A binder to this site on the chaperone NapD from Ferrimonas has to cover a run of β-strands in which valines and tyrosines mix with acidic side chains, with a helix alongside. The chemical problem is to bury the nonpolar patches without leaving nearby charges and backbone groups unpaired.

Target: MEHEYHVVSLVVHANPDKHQLVVEQLQQLSGAELVTHTKEHKYVVVIEGSTRQQVLDGIEAVQAMNGIVSTTLAYHQVDQLDSENAA

Starting antibody Fv: VH: EVQLVESGGGLVKPGGSLRLSCAASGFTLNGYAMHWVRQAPGKGLEWVSSILGNLDLTYYADSVKGRFTISRDNSGNSLFLQMNSLRVEDTAVYYCARQPLPTGLRPPRDYSFNWGQGTLVTVSS VL: QSVLTQTPSASGTPGQRVTISCSGSRSNIGDYKVYWFQQFPGAAPQLLIYRNNNRASGVPARFSGSKSDTSASLAISGLRSEDEAHYYCAATDSSEGFWVFGGGTKVTVL

Predicted complex (target, then binder):
């Protein structure tokens, strides 16, 4: 297992008629948090994981949710144990 | 360590203006979600405004919309709250706070919601 | 205002369990994760619980959070005199711009 920490921020655009369904699905996704909303039925979502694959799986799970129109990766960071201190 | 230091509070008459500052150290302010939260004397906490760093998203409580403006200065690592058309009900201690939501190049290493010590704004005739 | 509702006070003797409730709606606690803040007299608030049930760094295990439907709870087991403070729940609300806070609960240790 790699000693990494991955964090991604997504802007998620949902079908306005499926707001409740989208929120329920986000609440069930491990490592995810619905943080806030924007105008035009978009959400700010954070996904975290201890491996790159966990975060990628989370992004795919969001993209596949019933009621999601599109997702935009706003930020992806890797917090590695020793390499994060390099100048 | 993360530090947030508010300044710019004081006594002002209704209709006046003040600009609050929050100097940040120990992290790059632009990469996080930042908030202003106020507390009237003897009362609870009330959210005022937020800015989500590199997302350029700003949010305001209904009670301050059109009167208050949140902004940041990345070179000085500072958050601001411009308060115009002040009212007696705006009297409060104003806190600056950081939410662990990465919006920039550096991830948060802790998931704490960090608060400054506050600056008092008194709006009185 | 559409705010989170907390009882204004709670009390107990040292060693007892105290529970603080926070009642909201679908647009806040129902849809968003709950945060708890502790505020000692004369001091700034500090994060106690994040994302419903996670303790912030340095927070003793006697503090626990939970959420069910549109309500949240903070429990303090083994109450100590240093726990005397105000406690606030908070969440994002889709009808308000961003955060809403509960009115706060003053915990008194008898």
């Amino acid at each position: 297992m790699e000693h990494e920490y991955h964090v991604v921020s997504l802007v998620v655009h949902a079908n306005p008629d499926k707001h409740q369904l989208v929120v329920e699905q986000l609440q069930q996704l491990s490592g995810a948090e619905l943080v806030t909303h924007t105008k035009e039925h978009k959400y700010v979502v954070v996904i975290e994981g201890s491996t790159r694959q966990q975060v990628l799986d989370g992004i795919e799970a969001v993209q596949a949710m019933n009621g999601i129109v599109s997702t935009t990766l706003a930020y992806h960071q890797v917090d590695q144990l020793d390499s994060e201190n390099a100048a | 360590e993360v530090q947030l230091v508010e300044s710019g509070g004081g006594l002002v008459k209704p209709g006046g203006s003040l600009r609050l500052s929050c100097a940040a150290s120990g992290f790059t302010l632009n990469g996080y979600a930042m908030h202003w939260v106020r507390q009237a004397p003897g009362k609870g906490l009330e959210w005022v405004s937020s800015i989500l760093g590199n997302l350029d998203l700003t949010y305001y409580a209904d009670s301050v919309k059109g009167r208050f403006t949140i902004s940041r200065d990345n070179s000085g690592n500072s958050l601001f709250l411009q308060m115009n058309s002040l009212r007696v009900e705006d009297t409060a201690v104003y806190y600056c706070a950081r939410q662990p939501l990465p919006t920039g190049l550096r991830p948060p290493r802790d998931y704490s919601f960090n608060w400054g010590q506050g600056t008092l704004v008194t709006v009185s005739s | 205002q559409s705010v989170l509702t907390q009882t204004p006070s709670a009390s107990g003797t040292p060693g007892q369990r105290v529970t603080i409730s926070c009642s909201g709606s679908r647009s806040n606690i129902g849809d968003y994760k709950v945060y708890w803040f502790q505020q000692f007299p004369g001091a700034a608030p500090q994060l106690l619980i994040y994302r419903n049930n996670n303790r912030a760094s340095g927070v003793p295990a006697r503090f626990s959070g939970s959420k069910s439907d549109t309500s949240a709870s903070l429990a303090i087991s083994g109450l100590r005199s240093e726990d005397e403070a105000h406690y606030y729940c908070a969440a994002t609300d889709s009808s308000e711009g961003f955060w809403v806070f509960g009115g706060g609960t003053k915990v008194t240790v008898l």

Binder residues carry H: (heavy) or L: (light) and are numbered sequentially along each chain; target residues have no prefix. All structures and binding effects here are model predictions, and experiments could disagree.

## Design 1

H:R109Y + L:S94G replaces an arginine salt-bridged to Asp79 and a serine resting against His37. Predicted binding is stronger, and this becomes the working design. Neither new residue makes a firm contact, but the pose shifts: H:Asn30 hydrogen-bonds to Tyr75 and H:Thr103 to Glu48, while light-chain bonds to Glu24, Gln27 and Glu33 are lost. The gain may come from this repositioning.

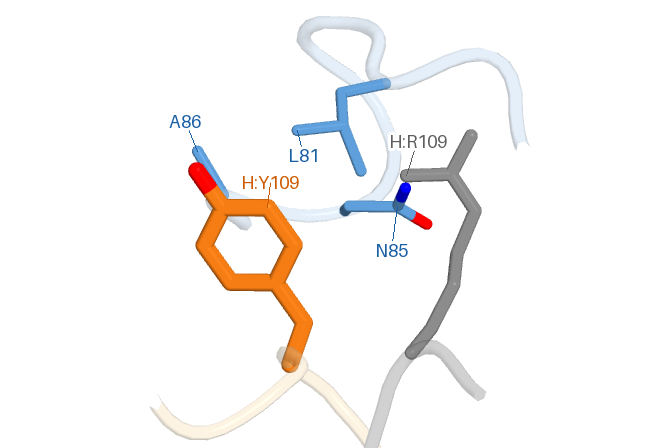
H:R109Y near Leu81, Asn85 and Ala86, with the old side chain gray, the new one orange and target residues blue. These views use one predicted model apiece and draw its polar contacts as dashes; only those that persist from model to model count as bonds in the text.

## Design 2

H:N54G + H:T103D + L:R51Y + L:S95F alters contacts with Tyr75, Glu33 and Glu48, the L:Arg51 salt bridge to Glu33, and a faint touch on Lys39. The design comes out far behind in the prediction, with no reliable pose. Adding a carboxylate beside two glutamates while removing a positive partner is a plausible cause.

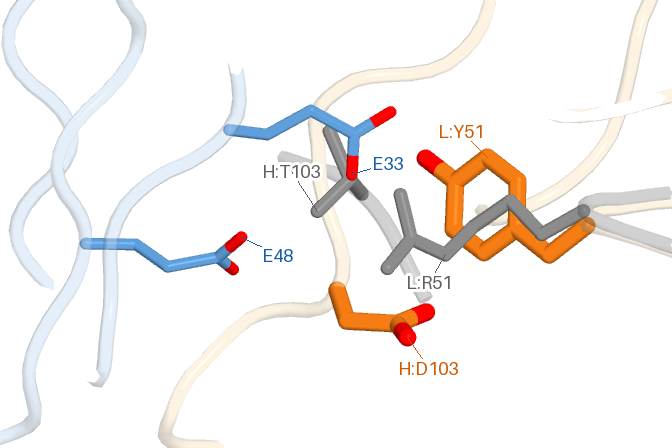
H:T103D and L:R51Y with Glu33 and Glu48.

## Design 3

H:N30I + H:L52W + H:L101E + H:R106N changes residues that contact Tyr75, Val44, Val46 and Tyr5, respectively. The set is predicted to impair binding severely, and the complex is uncertain. Glutamate against a valine may be costly to bury, though any of the four could contribute.

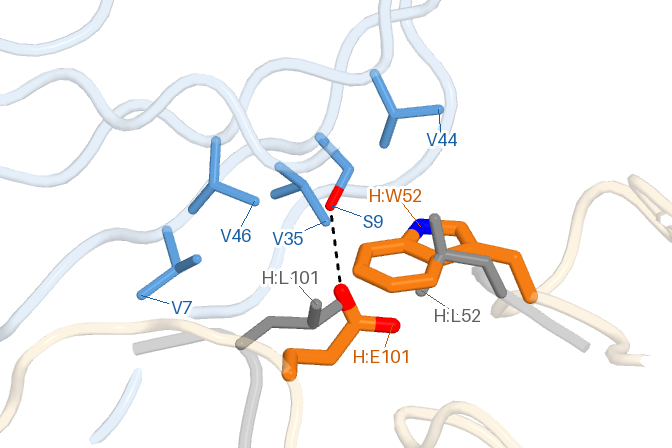
H:L52W and H:L101E among Val7, Ser9, Val35, Val44 and Val46.

## Design 4

In H:N54S + L:G97S, the original asparagine lies against Tyr75 and the glycine grazes Thr36. Predicted binding is much weaker. H:Ser54 hydrogen-bonds to the Ala74 backbone instead, L:Ser97 has no lasting contact, and H:Asn30 loses its bond to Tyr75. Serine may be too small to cover that ring.

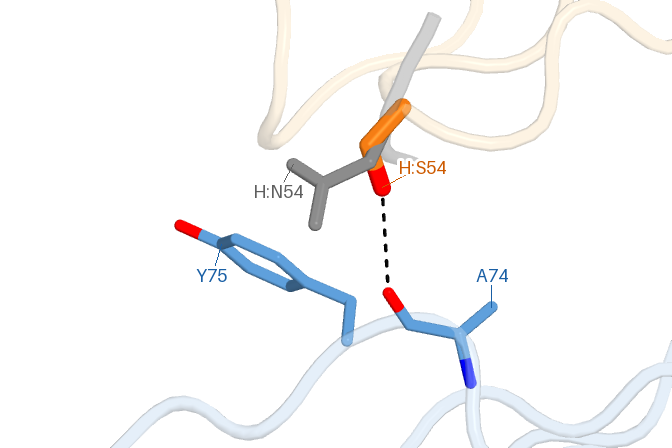
H:N54S beside Ala74 and Tyr75.

## Design 5

H:G31V + H:L101Q + L:R51Y + L:G97E replaces a glycine skimming Tyr75 and Gln77, the leucine on Val46, the arginine paired with Glu33 and the glycine near Thr36. The combination is predicted to be strongly deleterious and yields no dependable pose. Losing both nonpolar packing and a salt bridge could account for this.

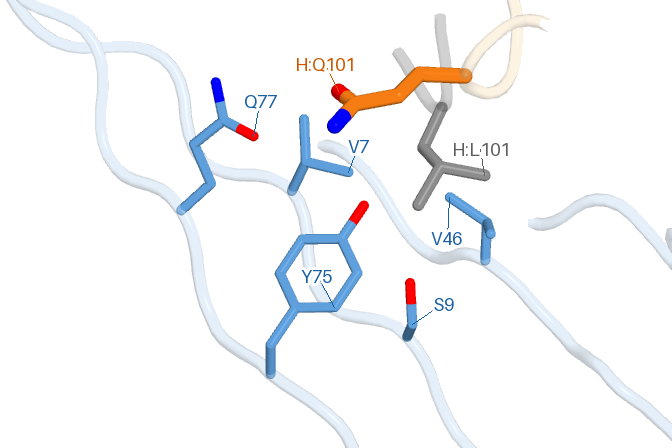
H:L101Q with Val7, Ser9, Val46, Tyr75 and Gln77.

## Design 6

H:G31Y + L:D31T changes the glycine near Tyr75 and Gln77, and an aspartate that lies on Val23 and hydrogen-bonds to Gln27 through backbone. The pair falls far behind in the prediction, with its placement unresolved. Tyrosine may crowd the strands, or threonine may disturb the helix contact.

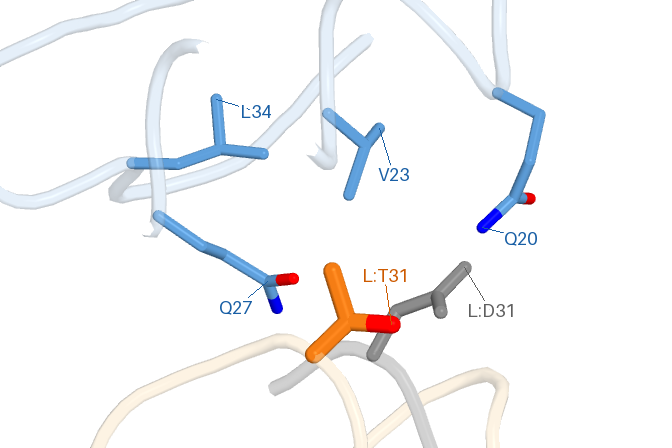
L:D31T near Gln20, Val23, Gln27 and Leu34.

## Design 7

H:N54H + H:T103I replaces the asparagine on Tyr75 and a threonine that touches Glu33 and makes side-chain and backbone hydrogen bonds to Glu48. The pair is predicted to improve binding and becomes the working design. H:His54 stays on Tyr75, although H:Asn30 loses its bond there. H:Ile103 lies against both glutamates and keeps the backbone bond. Better packing may outweigh the lost hydrogen bonds.

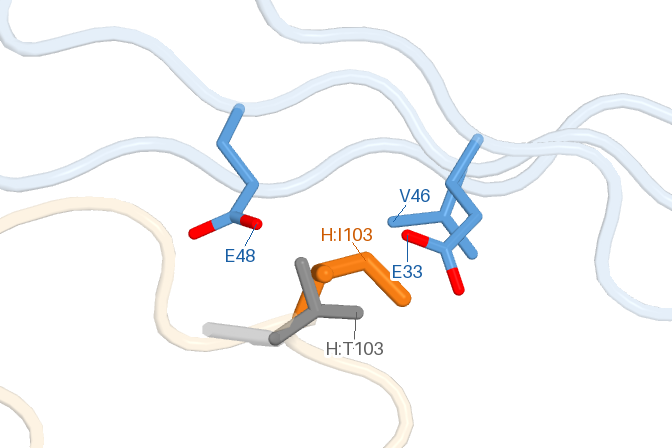
H:T103I with Glu33, Val46 and Glu48.

## Design 8

H:L101A + H:I103L alters a leucine now only brushing Ser9 and Val46, and the isoleucine on Glu33 and Glu48. Predicted binding weakens sharply. H:Ala101 grazes Tyr5 and Glu48, H:Leu103 trades Glu33 for Gly31, and H:Pro102 moves from Val7 to Val46. Less bulk at H:101 or loss of β-branching at H:103 may reseat the loop.

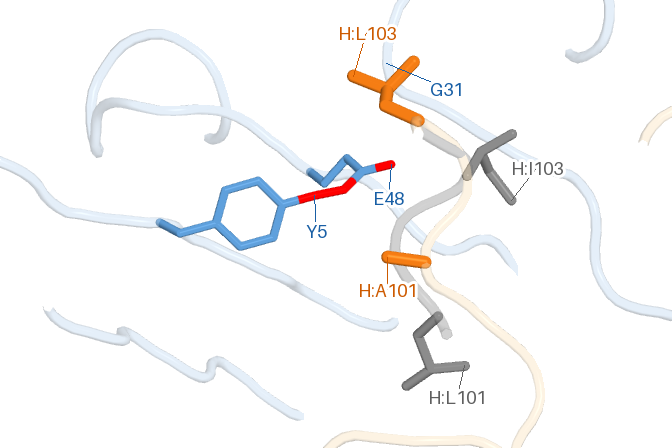
H:I103L and H:L101A near Tyr5, Gly31 and Glu48.

## Design 9

H:R106G + L:F98K removes side chains lying on Tyr5 and Thr36. The mutations are predicted to be highly deleterious, and no trustworthy pose emerges. Glycine may loosen CDR-H3, while lysine puts a charge where a ring covered the strand.

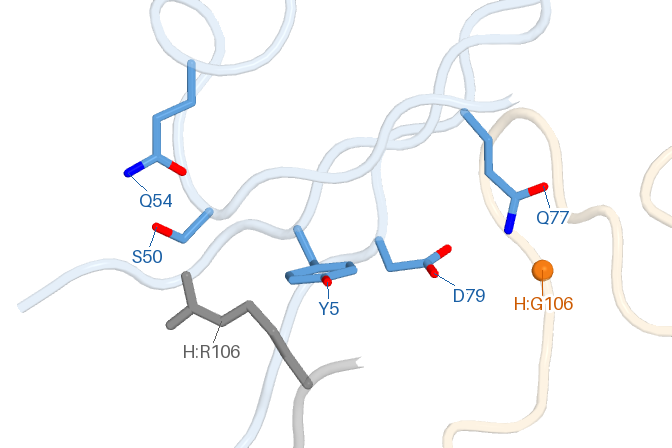
H:R106G near Tyr5, Gln77 and Asp79.

## Design 10

H:I103E + L:F98L changes the isoleucine against Glu33 and Glu48 and the phenylalanine on Thr36. This design comes out well behind in the prediction, without a settled pose. As with aspartate in design 2, repulsion from the glutamates is likely, though neither acid is tested alone.

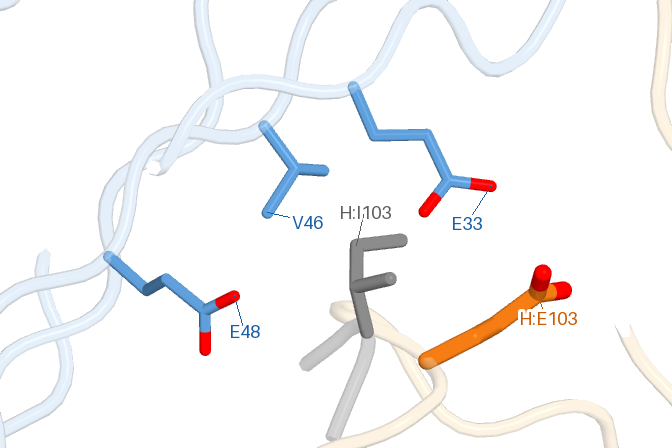
H:I103E with Glu33, Val46 and Glu48.

## Design 11

H:H54L + H:L105P + H:P108K + L:G94S replaces the histidine on Tyr75, a leucine grazing Glu48, a proline without stable contact and a glycine skimming Thr36 to Lys39. Predicted binding is far weaker. In a shifted pose, H:Pro105 meets Tyr75, while H:Lys108 and L:Ser94 only brush Asp79 and His37. H:Leu54 disengages and H:Leu55 leaves Ala74, suggesting that a loosened CDR-H2 contributes.

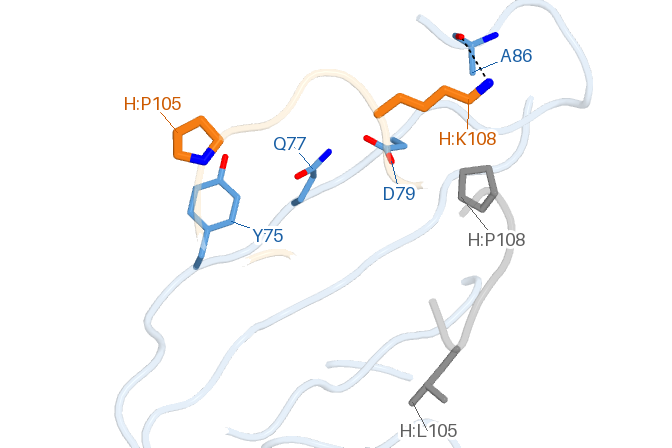
H:P108K and H:L105P near Tyr75, Gln77 and Asp79.

## Design 12

H:L52W + H:Y109F changes the leucine on Val44 and a tyrosine that, in the working design, lies on Tyr5 and hydrogen-bonds to Asp79. The pair is predicted to impair binding greatly. H:Trp52 reaches Val35 as well as Val44, but H:Phe109 has no persistent contact. The missing hydroxyl or the indole's bulk could be responsible.

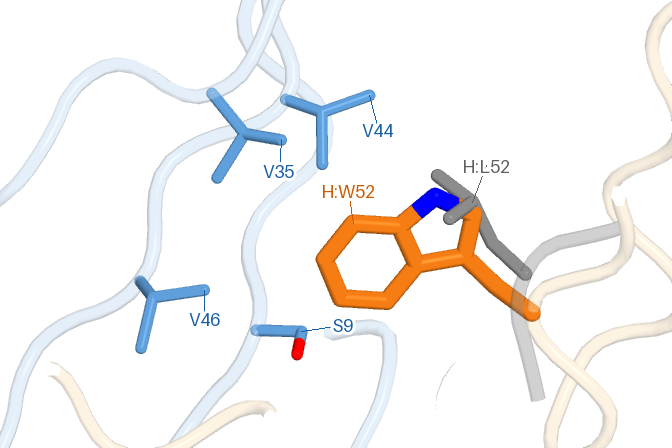
H:L52W with Ser9, Val35, Val44 and Val46.

## Design 13

H:P102V + H:I103T replaces the proline on Val7 and the isoleucine on Glu33 and Glu48. The change is predicted to be neutral and is not kept. H:Val102 lightly touches Val7 and Glu48, H:Thr103 restores the side-chain bond to Glu48, and L:Arg26 gains one to Gln20. Either β-branched residue seems acceptable at H:103.

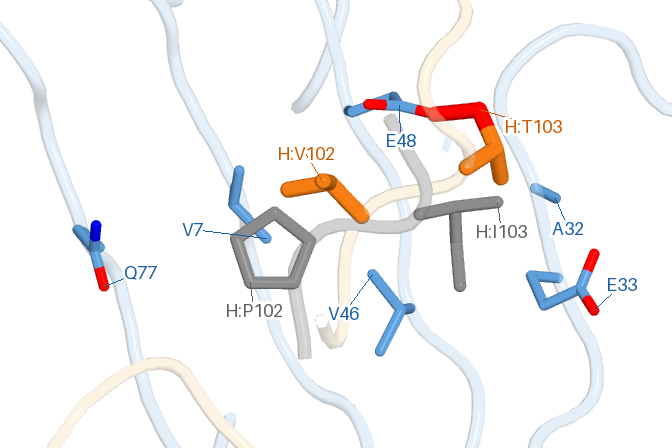
H:I103T and H:P102V with Val7, Glu33, Val46 and Glu48.

## Design 14

H:G31R + H:Y109W + L:Y32N + L:F98L alters the glycine near Tyr75, the tyrosine on Tyr5 and Asp79, a tyrosine spanning Leu34 to His37, and the phenylalanine on Thr36. Predicted binding drops steeply, and the pose is undetermined. Removing both light-chain rings from one strand is a likely contributor.

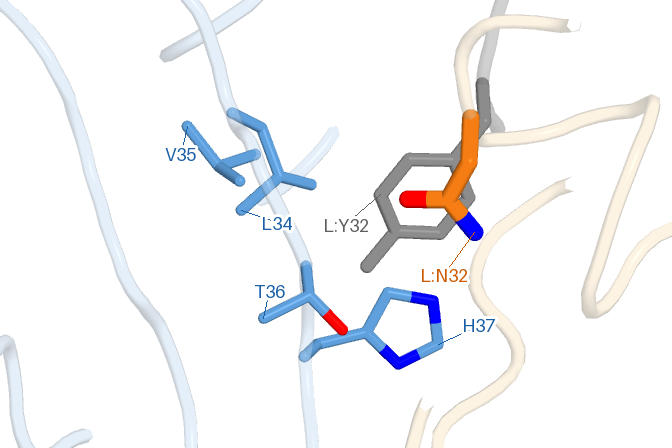
L:Y32N along Leu34, Val35, Thr36 and His37.

## Design 15

H:L52S + L:R26N shortens side chains resting on Val44 and Gln20. The prediction puts this design far behind and offers no credible pose. Serine probably leaves Val44 uncovered, though the loss of arginine may also matter.

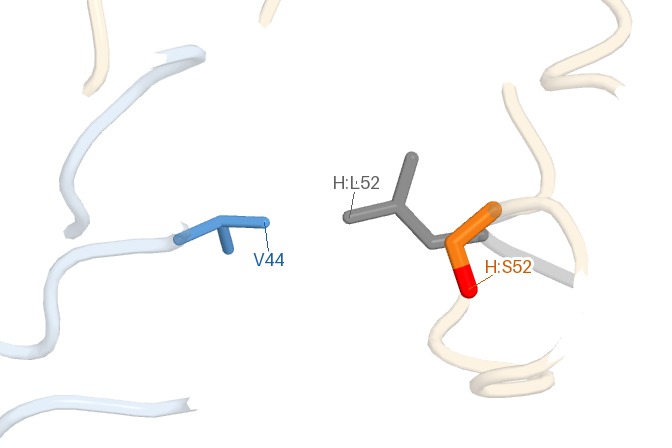
H:L52S beside Val44.

## Design 16

H:N30D + L:Y32D replaces an asparagine grazing Tyr75 and the tyrosine that covers Leu34 to His37 and hydrogen-bonds to the latter. Predicted binding is much weaker, with no well-defined complex. Aspartate cannot supply the ring's broad surface, and extra negative charge may suit this acidic target poorly.

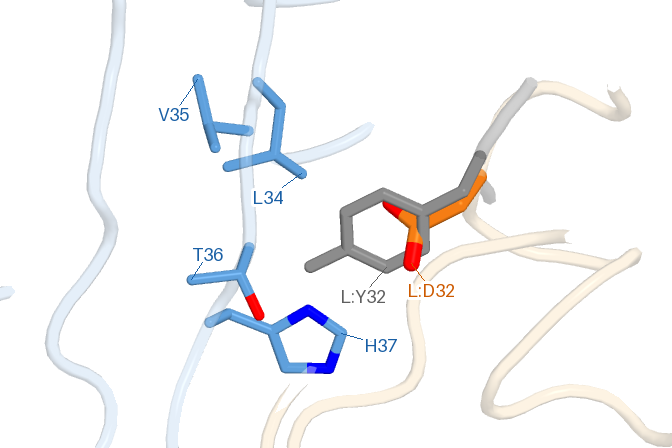
L:Y32D along Leu34, Val35, Thr36 and His37.

## Design 17

H:G31P + H:G53V + H:P102V + H:L105P changes the glycine skimming Tyr75 and Gln77, a glycine without lasting contact, the proline on Val7 and the leucine grazing Glu48. The set comes out far ahead in the prediction and becomes the working design.

H:Pro31 packs against Val7 and Tyr75, H:Val102 against Val7 and Glu48, and H:Pro105 against Tyr5 and Leu81; H:Val53 makes no stable contact. New backbone hydrogen bonds join H:Leu29 to Gln77 and H:Gly104 to Tyr5, while H:Ile103 leaves Glu33, H:Arg106 leaves Tyr5 and L:Tyr32 leaves Val35. The prolines may hold the loops in shapes that fit the strands. No single mutation can take the credit, and H:L105P and H:P102V appear in designs 11 and 13 without a net gain.

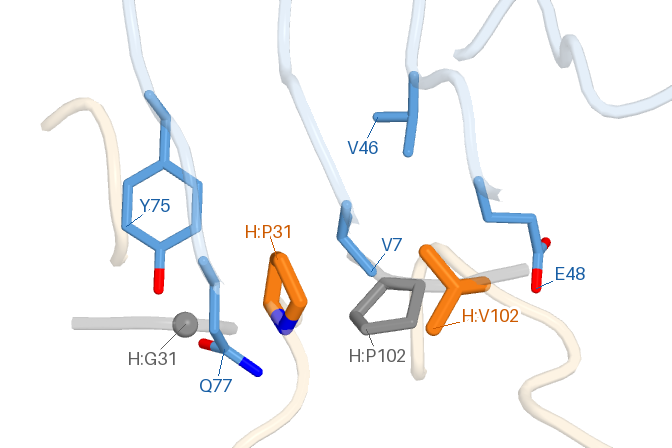
H:P102V and H:G31P with Val7, Val46, Glu48, Tyr75 and Gln77.

## Design 18

H:L55F + H:L57W + H:L101I + H:V102I changes residues on Ser9, Val44 and Ala74 (H:55), near Lys42 and Val44 (H:57), on Val35 (H:101), and on Val7 and Glu48 (H:102). Together they are predicted to be strongly deleterious. Both new rings reach Val11 and H:Ile101 keeps Val35, but H:Ile102 makes only glancing contacts. The pose shifts, breaking the contacts of H:Leu29 with Gln77, H:Pro31 with Val7 and H:His54 with Ser9. The added bulk may push these anchors away.

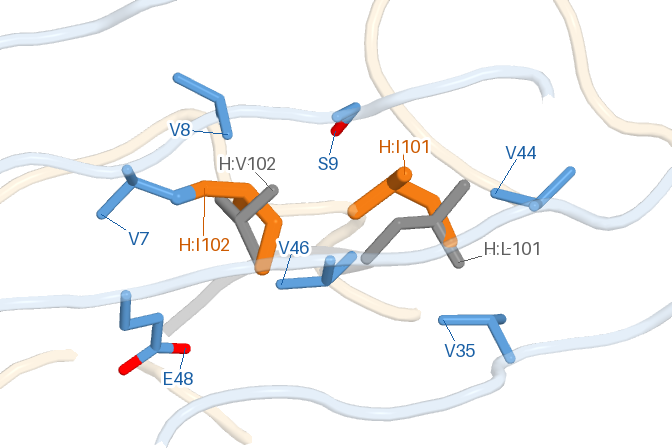
H:V102I and H:L101I among Val7, Ser9, Val35, Val46 and Glu48.

## What the predictions favor

Design 17, which carries forward the mutations of designs 1 and 7, is the best overall. Its interface is confidently modelled, and its predicted binding is far stronger than that of the starting Fv.

Final sequence: VH: EVQLVESGGGLVKPGGSLRLSCAASGFTLNPYAMHWVRQAPGKGLEWVSSILVHLDLTYYADSVKGRFTISRDNSGNSLFLQMNSLRVEDTAVYYCARQPLVIGPRPPYDYSFNWGQGTLVTVSS VL: QSVLTQTPSASGTPGQRVTISCSGSRSNIGDYKVYWFQQFPGAAPQLLIYRNNNRASGVPARFSGSKSDTSASLAISGLRSEDEAHYYCAATDGSEGFWVFGGGTKVTVL

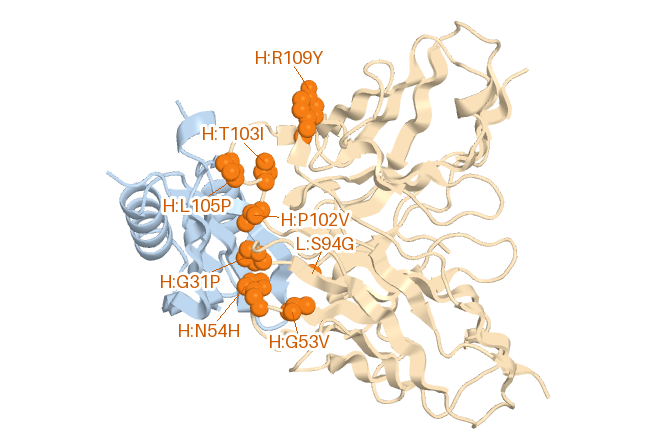
The final complex, with the target pale blue, the binder pale orange and side chains that differ from the start as orange spheres.

The predictions favor compact nonpolar residues on the strands: H:Pro31 and H:Val102 at Val7, H:Pro105 at Tyr5, H:Leu52 and H:Leu55 at Val44, and H:Leu101 at Val35. H:His54 supplies a polar ring that covers Tyr75 and hydrogen-bonds to Ser9. Backbone bonds tie CDR-H3 to Glu48 and Tyr5, with isoleucine or threonine suiting H:103. Aromatic L:Tyr32, L:Phe98 and H:Tyr59 cover Thr36, positive L:Lys33 and L:Arg51 pair with Glu33, and L:Arg26, L:Gly30 and L:Asp31 hold the helix.

The predictions disfavor acids near Glu33 and Glu48, polar replacements for the leucines on valines, loss of the light-chain rings, and large aromatics at H:52, H:55 or H:57, even where these add contacts. Each preference is inferred from mutations made in combination.